Editing a minibinder for a Chitinophagaceae ATPase

The target is an ATPase from Chitinophagaceae, possibly a single domain of it.

Target sequence: MKHNTQLKIALGVASVHTETSMWRYKAPKGEQGTQIDLLIDRQDLCINICEMKFSIDEFVISKSYATELENKLKVFRSNTGTRKTIFLTMVTTYGVKSIKNYPGLIQQEVKMDALFK

Starting minibinder sequence: MELISLERQPNPDDRYVLQVSVVGSRRSARSFKRAFRRRLAAAAAELLGARVVQTNISEEDGESILKVFVLAREAGLPRIEELAREVAAEVAGQ

A model of the two together, with the target as the first chain:
């Protein structure tokens, strides 16, 4: 990602050793696969799972999308076996509408318009 | 500043990340963040090296939601939760 450095600064992890990647899970028959847009694996035993939504308006989290996010976290933990703390991080152009309604699901957001001016 | 949640997530080696969520004005959120970090630093030895690993502030409709994530051993969590409540009350009284 050409903005990884700016994103790490916005997340407050620029001074932490990190490894970044994409992650994809191909499900067995009868199950839906899943994908993580950006995974930031940190040396301080935490992981940022980043979901990128670059819409022209504030992003709205539907109930079905919230369920999809919960499932994505479950799949990630079971397939990686990680015991690290996971921060579900929304990266959006103009922010997440009504984000205060998701305090246990969404740990962090970054508005990319602030990084681009 | 209103404390709206205290949630624990497991971390390796018998540690947890405590998510402290507070809501209020932008000014109150900044005051909470500064005071809470100061209290954690002052109590660091008592808290067995607890430290902030993540913060986030989100704003909507004139409200600010501040989340502070503290990595700590289980034994330190009750004291950290108490500090969060004390700071929230202190900022609310300003």
């Amino acid at each position: 990602m050409k903005h990884n450095t700016q994103l790490k600064i916005a997340l407050g992890v620029a001074s932490v050793h990190t490894e970044t990647s994409m992650w994809r899970y191909k499900a067995p028959k009868g199950e839906q696969g899943t994908q993580i847009d950006l995974l930031i694996d940190r040396q301080d035993l935490c992981i940022n799972i980043c979901e990128m939504k670059f819409s022209i308006d504030e992003f709205v989290i539907s109930k079905s999308y919230a369920t999809e996010l919960e499932n994505k976290l479950k799949v990630f933990r079971s397939n990686t076996g990680t015991r690290k703390t996971i921060f579900l991080t929304m990266v959006t152009t103009y922010g997440v509408k009504s984000i205060k309604n998701y305090p246990g699901l969404i740990q962090q957001e970054v508005k990319m318009d602030a990084l681009f001016k | 500043m209103e404390l709206i949640s205290l949630e624990r997530q497991p971390n390796p080696d018998d540690r947890y990340v405590l998510q402290v969520s507070v809501v209020g004005s932008r000014r109150s959120a900044r005051s909470f963040k500064r005071a809470f970090r100061r209290r954690l630093a002052a109590a660091a030895a008592e808290l067995l090296g607890a430290r902030v690993v993540q913060t986030n502030i989100s704003e909507e409709d004139g409200e600010s939601i501040l989340k502070v994530f503290v990595l700590a051993r289980e034994a330190g969590l009750p004291r950290i939760e108490e500090l969060a409540r004390e700071v929230a009350a202190e900022v609310a009284g300003q």

Every structure and binding outcome here is a computer prediction rather than a measurement.

Is the binder's Phe69Glu variant predicted to strengthen or weaken binding? It is predicted to weaken it greatly compared with the template, meaning the best design so far, here the starting one. Phe69, on the binder's fourth strand, rests against the target's Phe87 and Gln107. With glutamate there, no reliable bound arrangement emerges. Trading an aromatic ring for a carboxylate probably removes good packing and puts a charge where it is costly to bury.

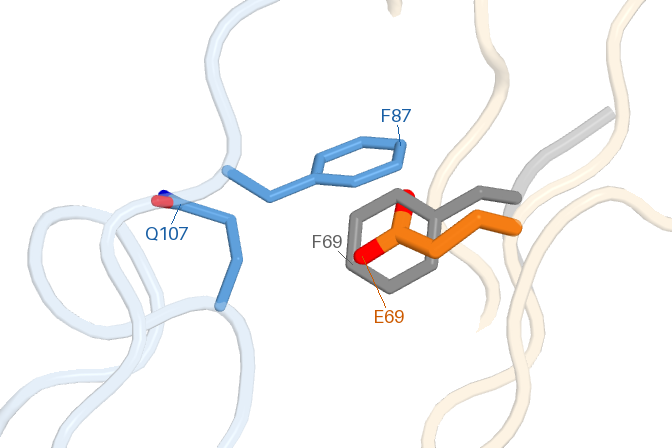
Phe69Glu beside the target's Phe87 and Gln107, with the old side chain in gray, the new one in orange and target residues in blue. In every panel, a dashed line is a polar contact in that particular model; a bond that most other predictions lack is treated as absent in the text.

Does Gln54Ile loosen or tighten the binder's grip? It loosens the predicted grip severely. Gln54, on the binder's third strand, hydrogen bonds to the target's Arg42, Gln108 and Leu11 backbone, and lies against Phe87 and Gln108. An isoleucine side chain can make none of those bonds, which may be why this candidate cannot be placed on the target with confidence.

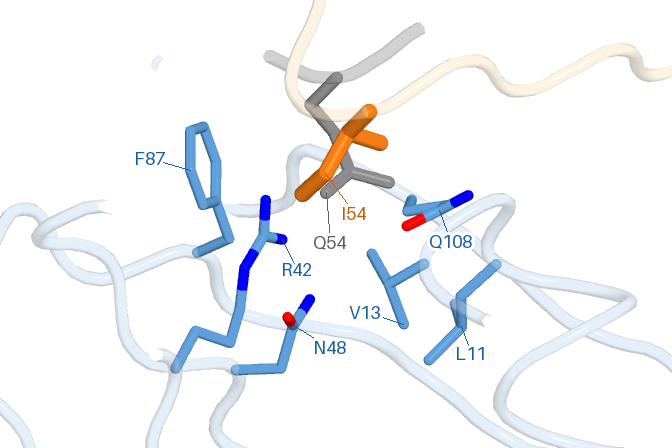
Gln54Ile among the target's Leu11, Arg42, Phe87 and Gln108.

Is Arg51Ala a gain-of-affinity edit? No, it reduces predicted affinity. Arg51, also on the third strand, only grazes the target's Asp44, yet the alanine candidate has no dependable docking position. A loose attraction between opposite charges could contribute, but so faint a contact does not really explain the loss.

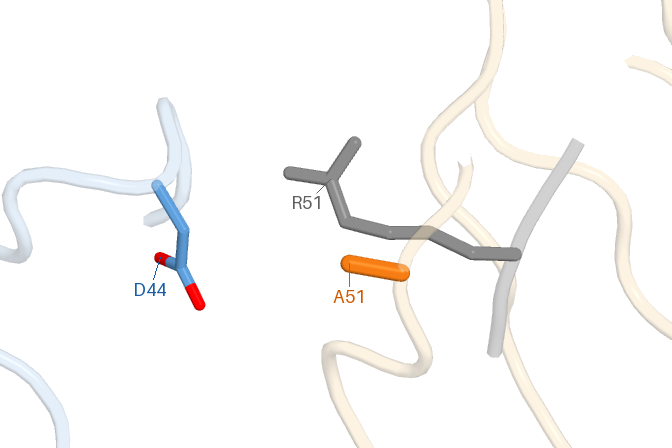
Arg51Ala near the target's Asp44.

Is Glu60Lys a good or a bad idea for binding? A bad one, as predicted binding drops. Glu60, on the third strand, touches the target's Lys97 and Ser98, and hydrogen bonds to Ser98 and to the backbone of Ser98 and Ile99. With lysine, the complex becomes uncertain. The reversed charge may be unwelcome near the target's Lys97 and Lys100, and a lysine side chain cannot accept hydrogen bonds as glutamate does.

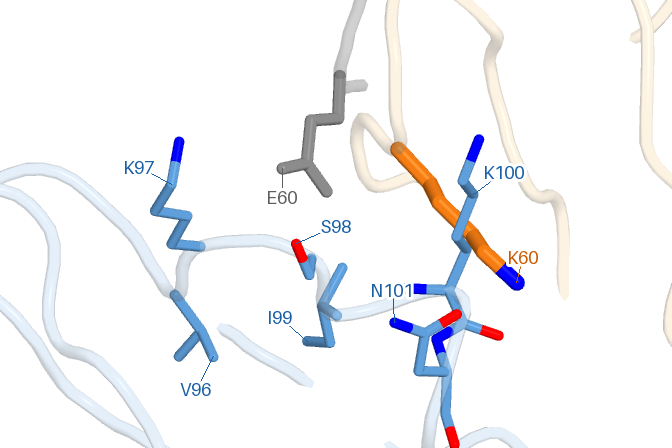
Glu60Lys laid onto the template's pose, with the target's Lys97, Ser98, Ile99 and Lys100.

What does Ile65Asp do to binding? It sharply weakens predicted binding. Ile65, on the fourth strand, leans on the target's Lys100. An aspartate might seem a natural partner for lysine, but the candidate finds no convincing fit. Much of a lysine side chain is hydrocarbon, and isoleucine probably covers that stretch in a way a short, charged residue cannot.

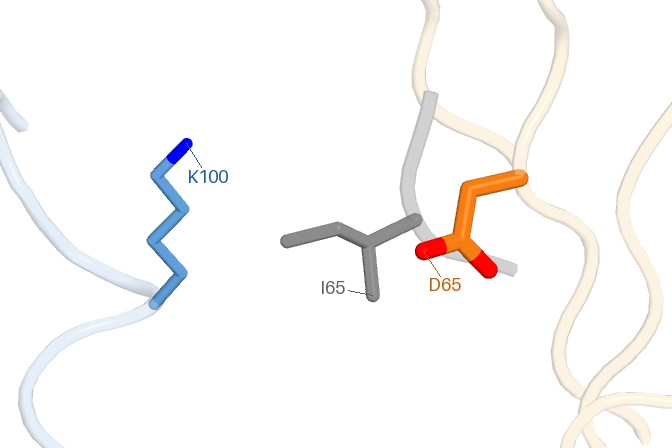
Ile65Asp next to the target's Lys100.

Is Asn11Glu predicted to strengthen or weaken binding? Neither: predicted binding stays about the same, and the edit is not kept. Asn11, on the binder's first strand, hydrogen bonds to the target's Thr85 and Leu45 backbone. Glutamate bonds to Thr85 and rests against it, but gives up the Leu45 bond.

Other contacts shift too. The binder's Asp13 gains a salt bridge to the target's Arg83, its Arg15 bonds to that residue's backbone, and its Leu71 meets the target's Leu45. Meanwhile, the binder's Gln9 and Pro10 let go of the target's Thr85, and its Val17 leaves the target's Phe87. The gains and losses appear to cancel.

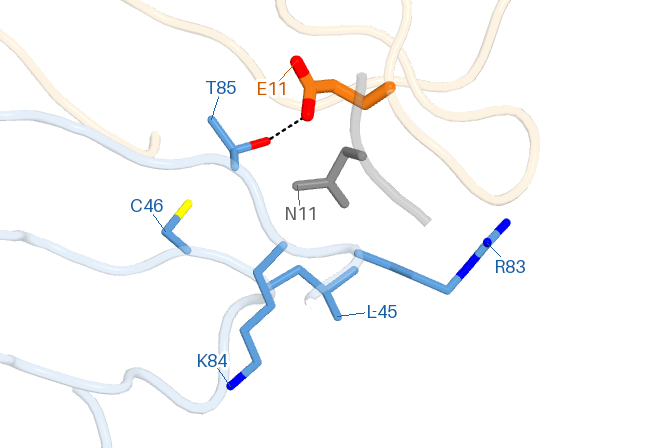
Asn11Glu with the target's Leu45, Arg83 and Thr85.

Does Gln19Lys weaken or strengthen the binder's hold? It weakens the modelled hold drastically. Gln19, on the second strand, hydrogen bonds to the backbone of the target's Pro103. Lysine could in principle donate a similar bond, but no trustworthy complex results, which suggests that the site suits the length and neutrality of glutamine.

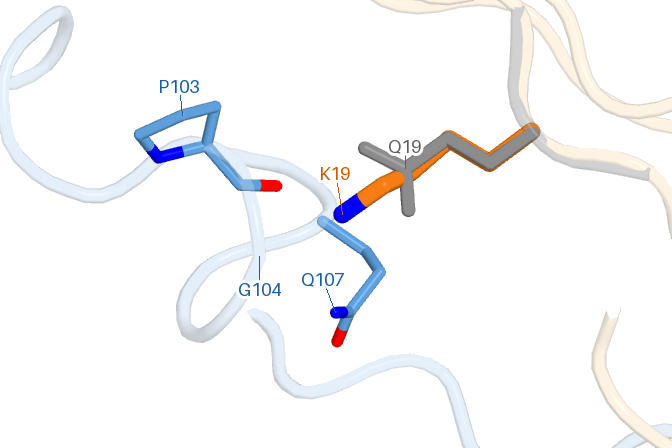
Gln19Lys laid onto the template's pose, with the target's Pro103, Gly104 and Gln107.

Does Val17Thr bring a gain in affinity? No, computed affinity falls. Val17, on the second strand, sits against the target's Thr85 and Phe87. Threonine has nearly the same shape, with a hydroxyl in place of one methyl group, yet it leaves the binder's placement in doubt. The likely lesson is that this patch needs nonpolar surface as well as a matching shape.

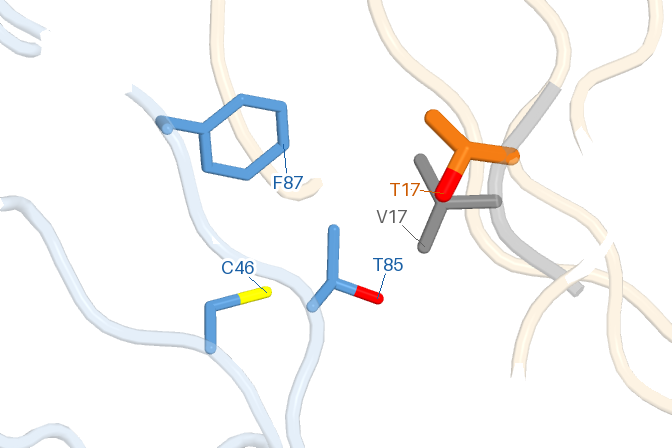
Val17Thr with the target's Cys46, Thr85 and Phe87.

Is Phe69Val good or bad for binding? Bad: predicted binding declines, though less than with Phe69Glu. Valine keeps the position hydrophobic, but probably cannot cover the target's Phe87 and Gln107 as the ring does, and this candidate also lacks a well-defined bound position. Together, the two edits suggest that both size and nonpolar character matter here.

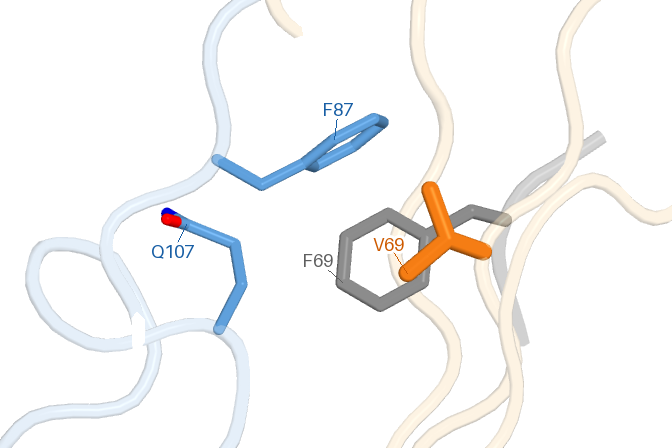
Phe69Val facing the target's Phe87 and Gln107.

What does Lys67Arg do to binding? It greatly strengthens predicted binding, and this candidate replaces the starting design as the template. Lys67, on the fourth strand, lies along the target's Gln107 and hydrogen bonds to the backbone of its Ile106. Arginine keeps the Gln107 contact but loses that bond.

The new bonds appear elsewhere. The binder's Gln9 now hydrogen bonds to the target's Arg77 and Ile86 backbone, and the backbone of the binder's Glu59 bonds to the target's Lys111, although the binder's Glu60 loses its bond to the target's Ile99 backbone. Arginine's longer side chain, with its flat tip, may seat the whole sheet a little differently while preserving the positive charge.

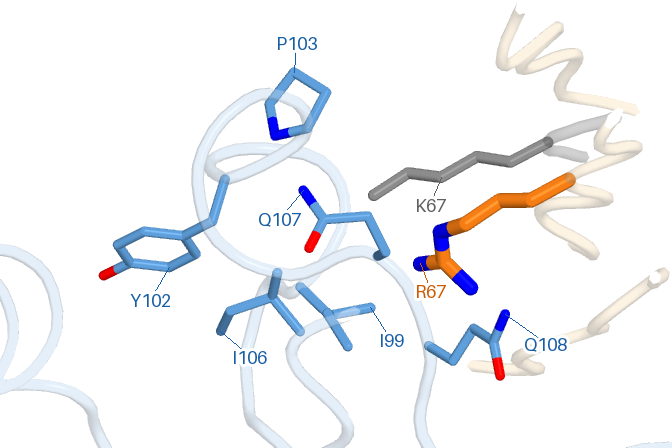
Lys67Arg with the target's Ile106, Gln107 and Gln108.

On the new template, is Glu60Lys predicted to strengthen or weaken binding? It is predicted to weaken it, this time by a wide margin. The binder's Glu60 now sits near the target's like-charged Glu58, so a positive residue looks attractive on paper. But Glu60 still touches the target's Lys97 and bonds to its Ser98 backbone, and lysine again yields no credible complex. Those contacts, and the nearby target lysines, seem to outweigh one unfavorable pairing.

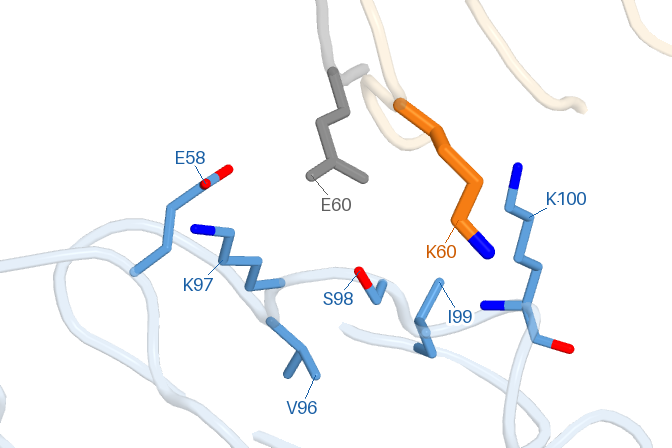
Glu60Lys with the target's Glu58, Lys97, Ser98 and Lys100.

Does Pro12Trp tighten or loosen the grip? The computed grip becomes far looser. Pro12, on the first strand, nestles against the target's Leu45 and Arg83, whereas the tryptophan candidate has no clear seat on the target. The bulky indole may not fit, and proline's rigidity may help position the neighboring contacts.

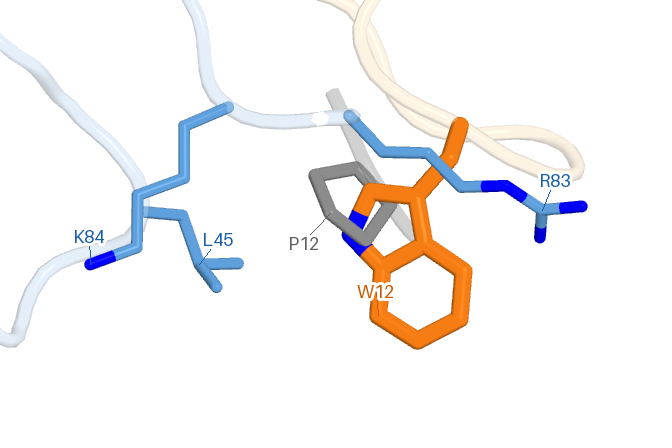
Pro12Trp beside the target's Leu45, Arg83 and Lys84.

Is Asp13Ile a gain-of-affinity edit? No, predicted affinity falls steeply. Asp13 lies in a binder loop and has no lasting contact with the target in the template, yet isoleucine leaves the bound arrangement unresolved. The contacts do not explain this. One possibility is that aspartate supports a turn that a branched, hydrophobic residue disfavors.

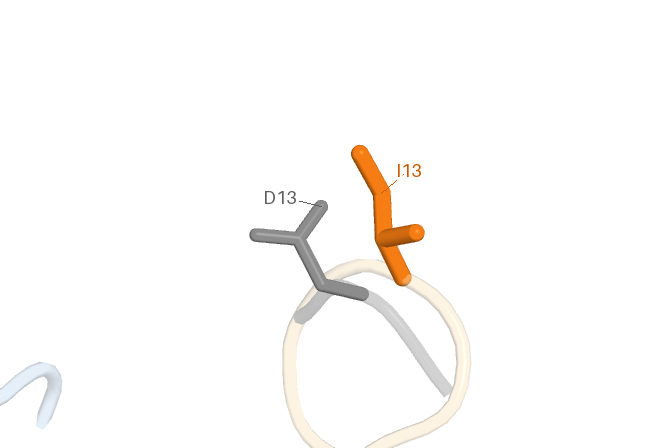
Asp13Ile, with no target residue close enough to be drawn.

Is Gln54Asn a good or a bad idea for binding? A good one: predicted affinity rises, and the edit joins Lys67Arg in the template. Asparagine carries the same amide on a side chain one carbon shorter. It keeps the hydrogen bonds to the target's Arg42, Gln108 and Leu11 backbone and still touches Phe87, losing only the packing against Gln108. Since no contact is added, the benefit may come from making the same bonds with less flexibility to give up. Alongside Gln54Ile, this points to the amide as the important feature.

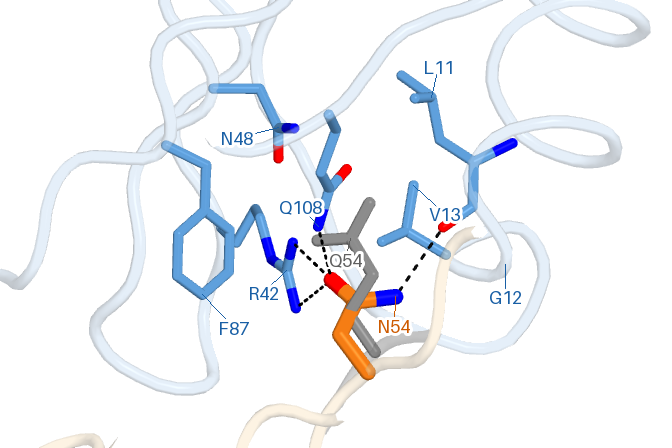
Gln54Asn among the target's Leu11, Arg42, Phe87 and Gln108.

What does Ile4Val do to binding? It weakens predicted binding dramatically. In the current template, Ile4 on the first strand presses against the target's Lys100. Valine is only one carbon smaller, but the candidate no longer docks convincingly. A shorter reach toward that lysine is plausible, though this one contact hardly accounts for so large a drop.

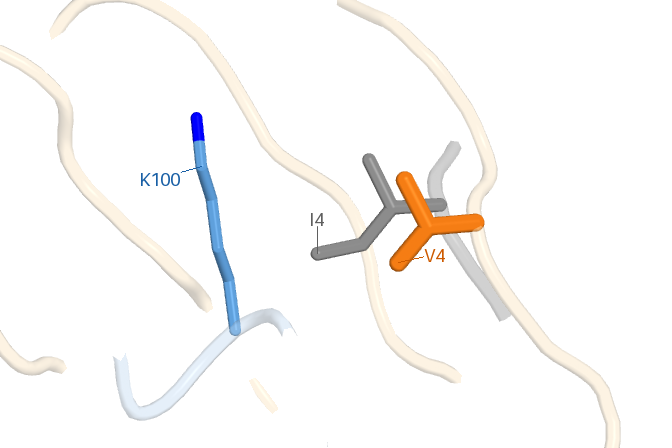
Ile4Val next to the target's Lys100.

Is Ser58Leu predicted to strengthen or weaken binding? It is predicted to weaken it greatly. Ser58, on the third strand, sits against the target's Glu109 and hydrogen bonds to it. Leucine replaces the hydroxyl with nonpolar bulk, probably breaking that bond and crowding the glutamate, and no reliable interface is found.

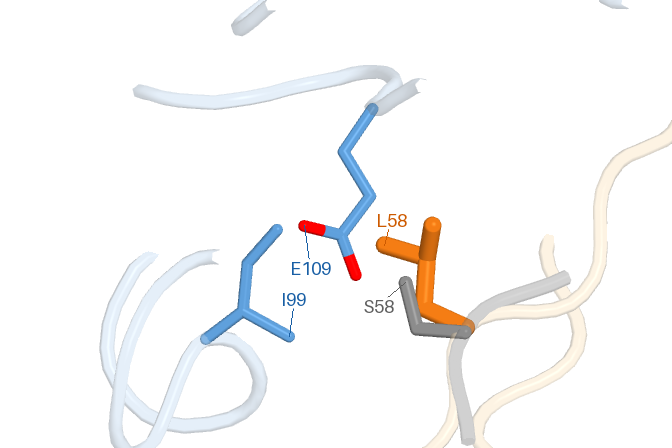
Ser58Leu laid onto the template's pose, with the target's Ile99 and Glu109.

The best design overall carries Lys67Arg and Gln54Asn. It is predicted to bind far better than the starting design, with a confidently modelled interface.

Final sequence: MELISLERQPNPDDRYVLQVSVVGSRRSARSFKRAFRRRLAAAAAELLGARVVNTNISEEDGESILRVFVLAREAGLPRIEELAREVAAEVAGQ

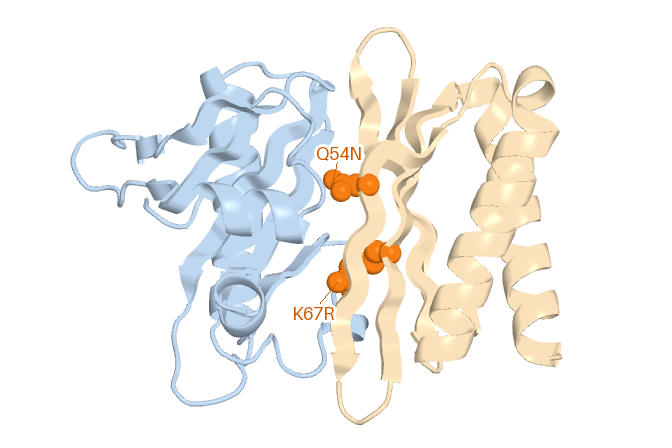
The whole final complex, with the target in pale blue, the binder in pale orange and the side chains from Gln54Asn and Lys67Arg as orange spheres.

For this target, the predictions favor a sheet that combines nonpolar packing with closely fitted hydrogen bonds. Against the target's Phe87, they favor a large aromatic at binder position 69 and a nonpolar valine at 17. Around the target's Lys100, they favor isoleucines at 4 and 65, accompanied by a salt bridge from the binder's untested Glu63. Proline at 12 suits the target's Leu45 and Arg83.

Among the binder's polar positions, the predictions favor a short amide at 54, arginine at 67 along the target's Gln107, glutamine at 19, a small hydroxyl at 58 and glutamate at 60, while position 11 accepts either asparagine or glutamate. They argue against putting polar groups into the packing sites or shrinking those side chains, replacing hydrogen-bonding residues with hydrophobic ones, adding bulk at 12, and placing lysine at 19 or 60. They also favor keeping the binder's Arg51 and Asp13, even though these make little or no contact with the target.